# Substitutions in a nanobody against a MoaD/ThiS family protein

The starting design is a nanobody (VHH) modelled against a MoaD/ThiS family protein from Betaproteobacteria, possibly one domain of it. Nothing was tested in the lab: all structures and binding effects are computed.

Target: MSVVHINLPVPLRKLAKGATSIECQANTVLDALLKLDEIDASISARLLEDDRSALKRYINVYVDGKHISKTGGLQTTLANSSKLEIVTAFAGG

Starting design: QVQLQESGGGLVQAGGSLRLSCAASGSSESFNLMGWYRQAPGKQRELVAVIGLTTPYYADSVKGRFTISRDNAKNTVYLQMDSLRPEDTAVYYCNAKLIGDTSKEYWGQGTQVTVSS

Structure prediction before any mutation:
Amino acid sequence: MSVVHINLPVPLRKLAKGATSIECQANTVLDALLKLDEIDASISARLLEDDRSALKRYINVYVDGKHISKTGGLQTTLANSSKLEIVTAFAGG
Amino acid sequence: QVQLQESGGGLVQAGGSLRLSCAASGSSESFNLMGWYRQAPGKQRELVAVIGLTTPYYADSVKGRFTISRDNAKNTVYLQMDSLRPEDTAVYYCNAKLIGDTSKEYWGQGTQVTVSS
């Protein structure tokens, strides 16, 4: 199980009590995004479609600076100390 | 060709427990997301729980009562259903998804769960 760092977009920070980043244990991007519900149960619903099989259209995710569309999408595997960045189209909002 | 085989459904009194199992066969690929949906008579099918490699997600109506898990070596997903209520009565369907370049989705035939009051 890899320990990863998730940098939250501004709209999610209030749900995380102001935190700008979160550490979690996860081996894939999908598992990492689902783990954010441990902070607030509504988080994964804002990032993923209802069946949790795809990102919502306005959500982009990067791992170590690389967009996950280049590394396997939600199946992108995570190394220890990987940095995930979640970016929204309404950035700052 | 992938086949999903559900088991573990049945009749149980309210407050009781059941454990559903779903074994996938015929796949050379690892499923990224496995889980359970249910459909009660006259209602739309709804998500109950899904699990990535390790991390579950639950519908609000079942949180704290149901536990999803998977055994990747057996390509099998489980749903432990505790504190069952009559409103949990439904046909429960196993679902497995390959997420990637070509997304694929598979469904089981369903298993009936009936919770009597």
């Amino acid at each position: 199980m890899s320990v990863v760092h998730i940098n939250l977009p501004v709209p999610l920070r209030k749900l995380a009590k102001g935190a700008t980043s979160i550490e979690c244990q996860a081996n894939t991007v999908l598992d990492a995004l689902l783990k954010l519900d441990e902070i607030d149960a509504s988080i994964s619903a804002r990032l993923l479609e209802d069946d949790r099989s795809a990102l919502k259209r306005y959500i982009n995710v990067y791992v170590d600076g690389k967009h996950i569309s280049k590394t396997g999408g939600l199946q992108t595997t995570l190394a220890n100390s990987s940095k995930l960045e979640i970016v929204t189209a309404f950035a700052g909002g | 060709q992938v086949q999903l085989q559900e088991s573990g459904g049945g009749l149980v009194q309210a407050g009781g427990s059941l454990r559903l199992s779903c074994a996938a066969s015929g796949s050379s690929e690892s499923f990224n997301l496995m889980g359970w949906y249910r459909q009660a008579p006259g209602k739309q099918r709804e998500l109950v729980a899904v699990i990535g490699l390790t991390t579950p997600y639950y519908a609000d109506s079942v949180k704290g009562r149901f536990t999803i898990s998977r055994d990747n070596a057996k390509n099998t997903v489980y749903l432990q259903m505790d504190s069952l209520r009559p409103e949990d009565t439904a046909v429960y369907y196993c679902n497995a998804k390959l997420i990637g370049d070509t997304s694929k989705e598979y469904w089981g035939q369903g298993t009936q769960v009936t919770v009597s009051s």

Numbering is sequential along each chain, with no antibody scheme. The binder's CDR2 residues L53, T54 and T55 gather around D31 on a target helix. Binder L33, L47, V50, Y57, K97 and I99 meet the target's D51–S53 loop, while binder N32 and I99 reach target Q75. Each step modifies the running best, initially this design.

## Step 1: T54N

For the binder carrying T54N, predicted association is about on par with the running best. Asparagine keeps the contact with target M1 and the backbone hydrogen bond to target D31, but lacks threonine's side-chain bond to D31. That loss appears tolerable here, though with no gain, T54 stays.

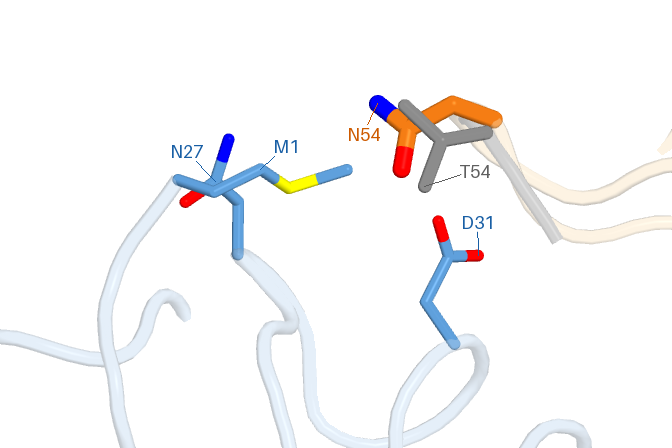
T54N near target M1, N27 and D31, with the old side chain gray, the new one orange and target residues blue. Here and below, any dashes link polar atoms that lie close in one sampled model; the text follows the consensus of the predictions, so the two can differ.

## Step 2: L53P/T55D

Judged against the running best, L53P/T55D confers greatly diminished predicted binding. L53 had touched target T28 and made a backbone hydrogen bond to D31, while T55 lay against target D31, L34 and K35. The variant cannot be placed reliably. Proline has no backbone NH to donate, and aspartate brings negative charge toward D31, so either could be responsible.

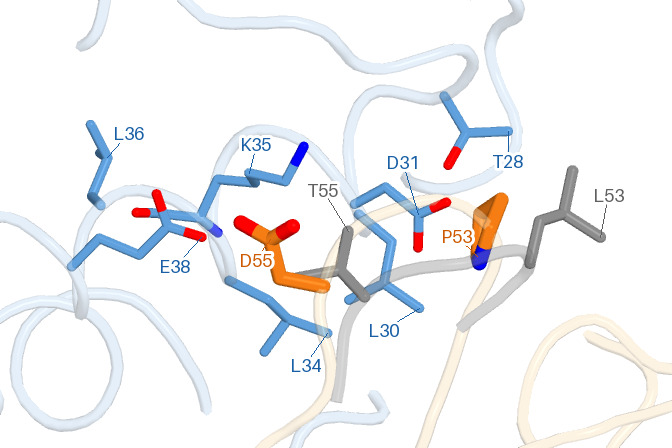
L53P/T55D laid onto the earlier pose, near target T28, D31, L34 and K35.

## Step 3: T55W

T55W sharply weakens predicted affinity, leaving no dependable binding mode. Threonine sits against the target helix at D31, L34 and K35, and a bulky indole probably cannot be accommodated there.

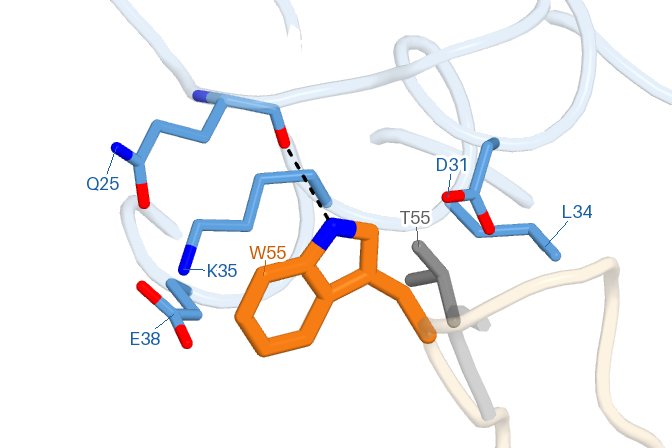
T55W beside target D31, L34, K35 and E38.

## Step 4: T55N

With T55N, predicted association is strongly disfavored relative to the running best. Again the binder's placement is uncertain. Asparagine is much closer to threonine in size, so bulk alone seems an incomplete explanation. Threonine's branched shape may matter against target L34 and K35.

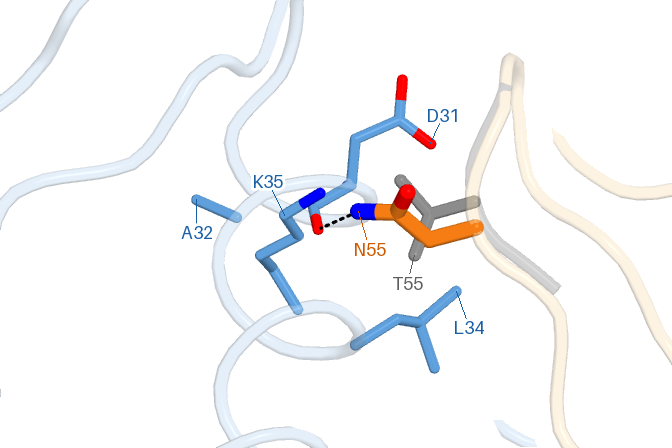
T55N beside target D31, A32, L34 and K35.

## Step 5: G52A

Judged against the running best, G52A confers improved predicted binding and is carried forward. Glycine only grazed target L30, D31 and L34, whereas alanine's methyl rests on L30. It plausibly fills a small gap and steadies CDR2. In the new running best, binder T55 also hydrogen-bonds to target D31 through both backbone and side chain.

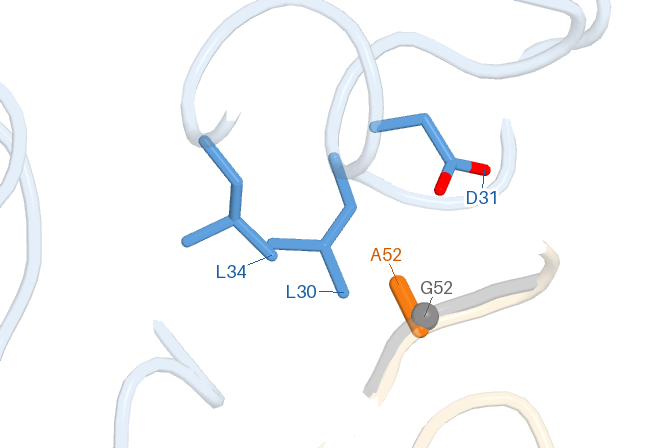
G52A facing target L30, D31 and L34.

## Step 6: L33P

L33P greatly weakens predicted affinity. The CDR1 leucine had leaned on target S53, and with proline no convincing complex emerges. Losing that contact, or distorting the local backbone, could account for it.

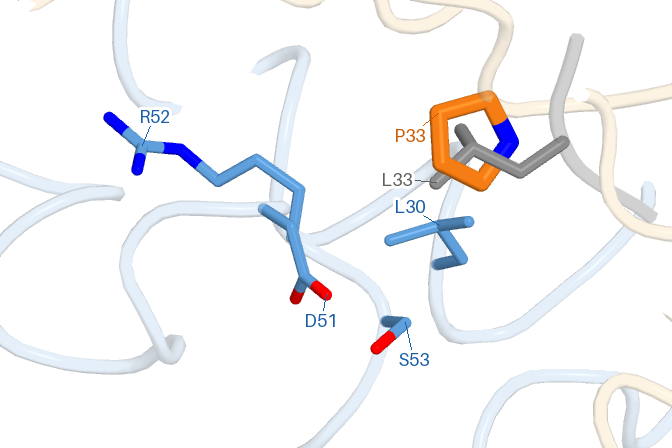
L33P near target L30, D51, R52 and S53.

## Step 7: T55I

For the binder carrying T55I, predicted association is heavily disfavored, and the docking is unreliable. Isoleucine retains threonine's branching but is larger and has no hydroxyl to offer target D31. Branching alone is apparently not enough.

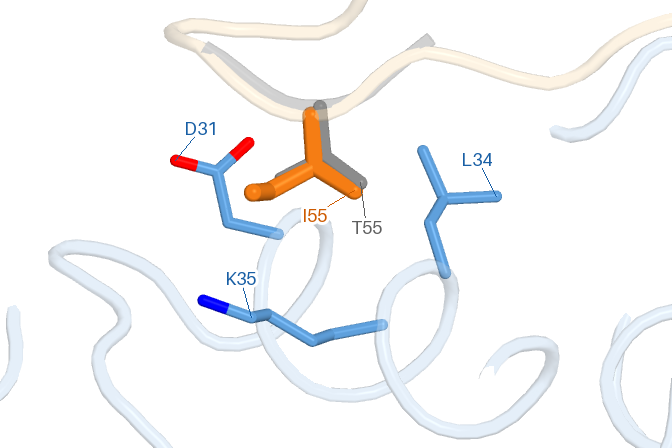
T55I against target D31, L34 and K35.

## Step 8: I99L

Against the running best, I99L confers improved predicted binding and is kept. Both side chains touch target S53 from CDR3, so the contacts do not explain the gain. Leucine branches farther from the backbone and may simply fit better.

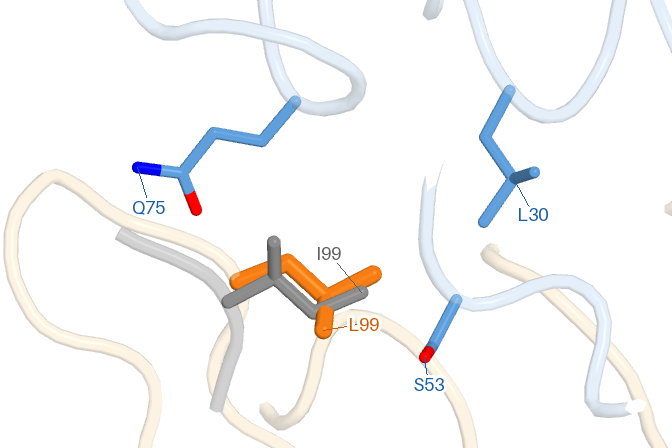
I99L near target L30, S53 and Q75.

## Step 9: L99Y/G100N

L99Y/G100N weakens predicted affinity by a wide margin. Tyrosine still meets target S53, and neither residue at binder position 100 engages the target consistently. Elsewhere, binder N32 loses its hydrogen bond to target Q75. The larger ring or the loss of a flexible glycine might disturb the neighboring loops, but the two are not separated.

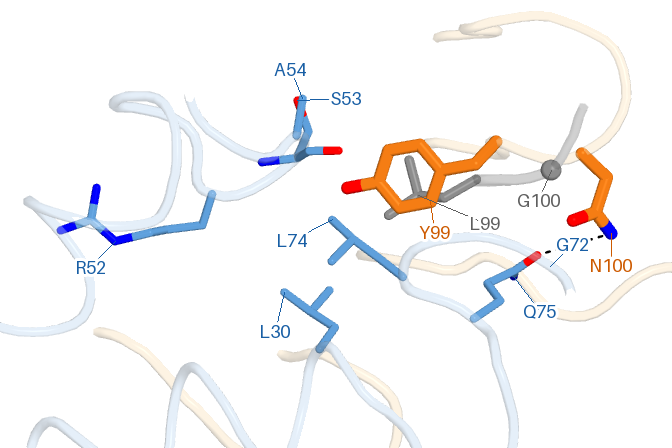
L99Y/G100N near target R52, S53, L74 and Q75.

## Step 10: T54N

With T54N, now on top of G52A/I99L, predicted association is disfavored relative to the running best. Asparagine gives up threonine's contacts with target M1 and D31, and the interface shifts. Binder N32 leaves target Q75 and binder V50 leaves R52, while binder L33, Y37 and L47 pick up target R52, D51 and D50, respectively. Since this substitution was roughly neutral in step 1, its effect seems to depend on the surrounding sequence.

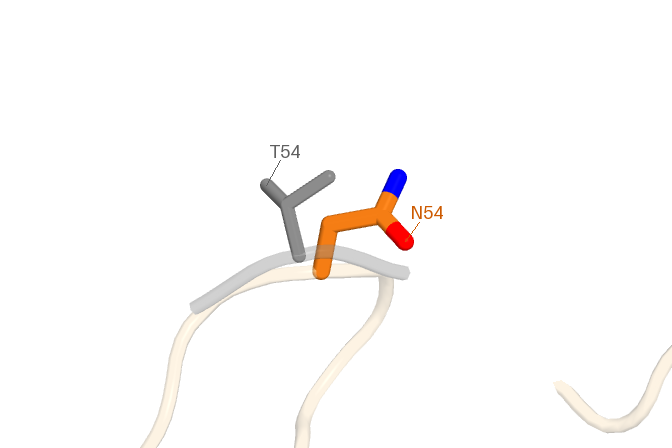
T54N with the old binder laid onto the new pose, and no target residue near enough to draw.

## Step 11: Y57W/K97A

Judged against the running best, Y57W/K97A confers much poorer predicted binding, with no trustworthy pose. Y57 had both hydrogen-bonded to and lain against target R52, and K97 had touched target S53. Tryptophan lacks the phenolic hydroxyl and alanine lacks lysine's reach, so both contacts are at risk, and neither substitution can be singled out.

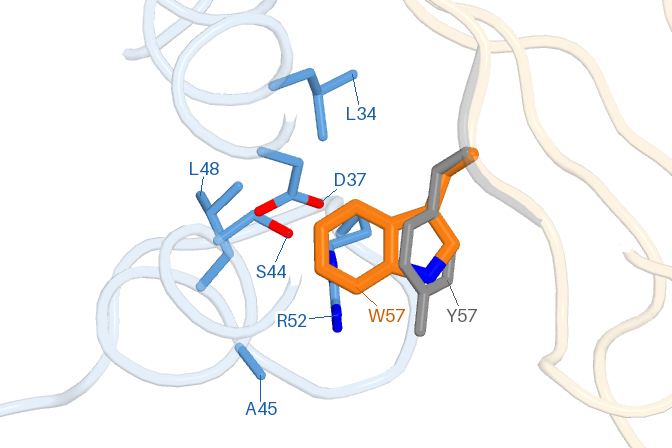
Y57W laid onto the earlier pose, near target L34, D37, S44 and R52.

## Step 12: T55N

T55N sharply weakens predicted affinity in this background too, although this time the contacts can be read. Asparagine keeps the backbone hydrogen bond to target D31 and still touches K35, and binder L99 gains a backbone bond to target Q75. However, the side chain now bonds to D31's backbone instead of its carboxylate, and the packing against D31 and L34 disappears. Hydrogen bonding apparently cannot replace threonine's close fit.

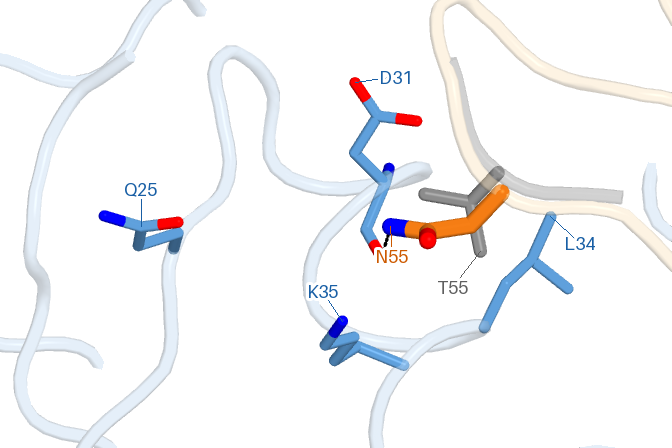
T55N beside target Q25, D31, L34 and K35.

## Step 13: L53N/Y57D

For the binder carrying L53N/Y57D, predicted association is strongly disfavored, and its position on the target is unresolved. L53 had supplied a backbone hydrogen bond to target D31, which asparagine could in principle retain. Aspartate might pair with target R52, but it lacks the ring that Y57 laid against it. That loss is a plausible cause, though not an isolated one.

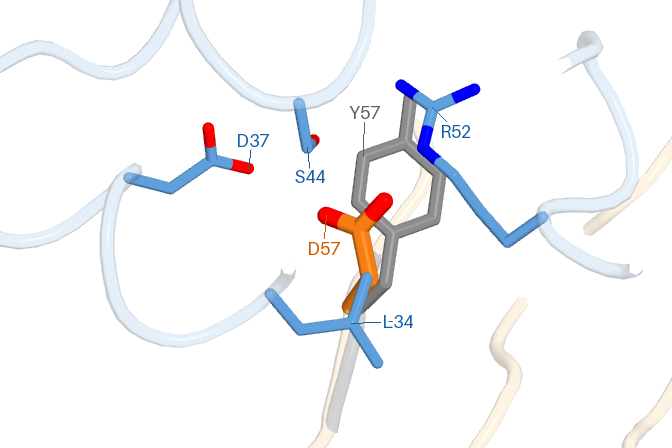
Y57D laid onto the earlier pose, near target L34, D37, S44 and R52.

## Step 14: T55K

Against the running best, T55K confers greatly diminished predicted binding. Lysine touches target L34 and forms a salt bridge with target E38, but abandons D31. Binder A52 also loses target L30, and binder L53 its bond to D31, while binder L33, L47 and V50 rearrange along the target's D50–R52 stretch. The salt bridge does not seem to compensate for loosening CDR2 from the helix.

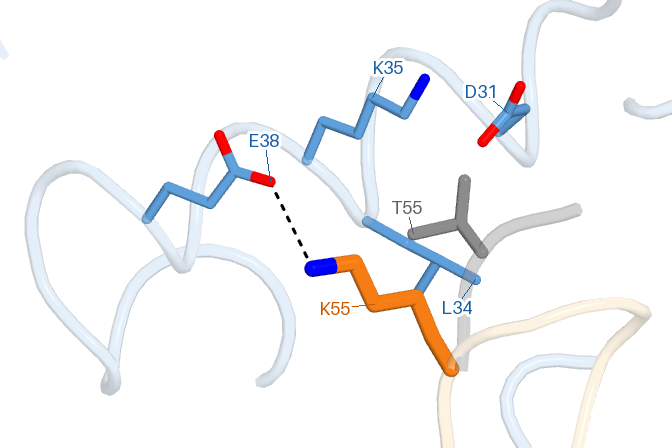
T55K near target D31, L34, K35 and E38.

## Step 15: S30I/L53E

S30I/L53E improves predicted affinity and becomes the running best. Binder position 30 makes no persistent target contact as either serine or isoleucine. Glutamate at 53 preserves the backbone hydrogen bond to target D31 and adds one to target N27, although its negative charge sits near D31's. The new bond may outweigh that repulsion, but an indirect effect of S30I cannot be excluded.

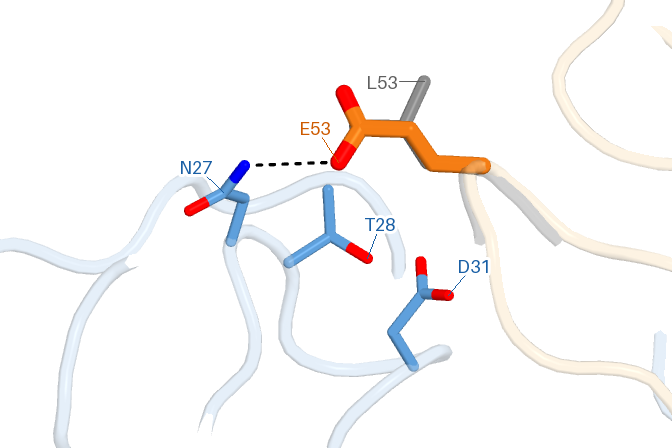
L53E near target N27, T28 and D31.

## Step 16: L33S

With L33S, predicted association is heavily disfavored relative to the running best, and no credible pose is found. Serine is small and polar where leucine reached target S53. Together with L33P, this suggests that leucine's nonpolar bulk matters, beyond any backbone strain from proline.

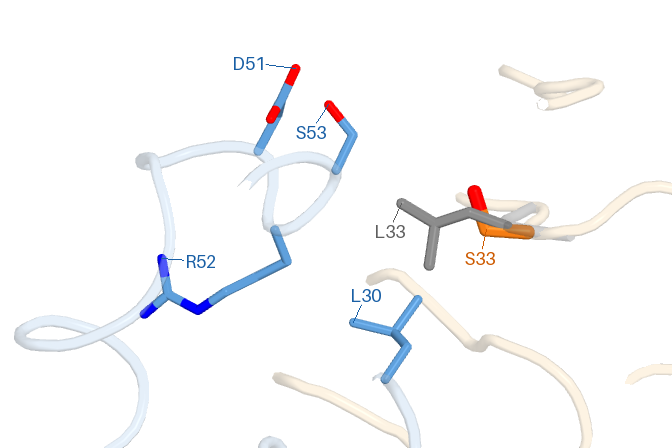
L33S laid onto the earlier pose, near target L30, D51, R52 and S53.

## Step 17: S103G

Judged against the running best, S103G confers essentially no change in predicted binding. Neither residue holds a contact with the target from this CDR3 position, which fits the neutral result. S103 stays.

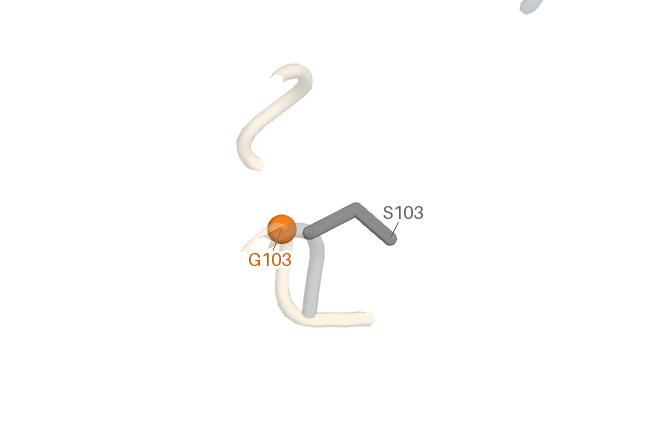
S103G, with no target residue close enough to show.

## The resulting design

The overall best is the step 15 design, carrying S30I/G52A/L53E/I99L. Its predicted binding is far better than the starting design's, and its interface is modelled with confidence.

Final design: QVQLQESGGGLVQAGGSLRLSCAASGSSEIFNLMGWYRQAPGKQRELVAVIAETTPYYADSVKGRFTISRDNAKNTVYLQMDSLRPEDTAVYYCNAKLLGDTSKEYWGQGTQVTVSS

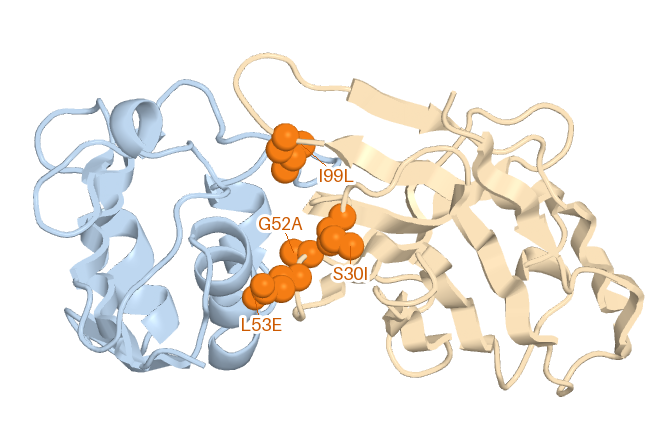
The final complex, with the target pale blue, the binder pale orange and side chains that differ from the start as orange spheres.

## What this target wants from a binder

The predictions favor a CDR2 held closely against the target helix, with binder positions 53 to 55 all making backbone hydrogen bonds to target D31. Threonine at 55 is the clearest preference, probably because it combines compact packing with a hydroxyl. Threonine is also the safer choice at 54, and alanine is preferred over glycine at 52, facing target L30. Glutamate at 53 reaches target N27, though its benefit was seen only alongside S30I.

Along the target's D51–S53 loop, the predictions favor leucine at binder positions 33 and 99, with L99 also touching target Q75 in the final design. They support retaining binder Y57 against target R52 and binder K97 against S53, although both were changed only in pairs. Binder N32's hydrogen bond to target Q75 also looks worth preserving.

The changes to avoid, on these predictions, are tryptophan, asparagine, isoleucine or lysine at 55, and proline or serine at 33. A new salt bridge or hydrogen bond is not expected to help if it costs CDR2 its fit around target D31.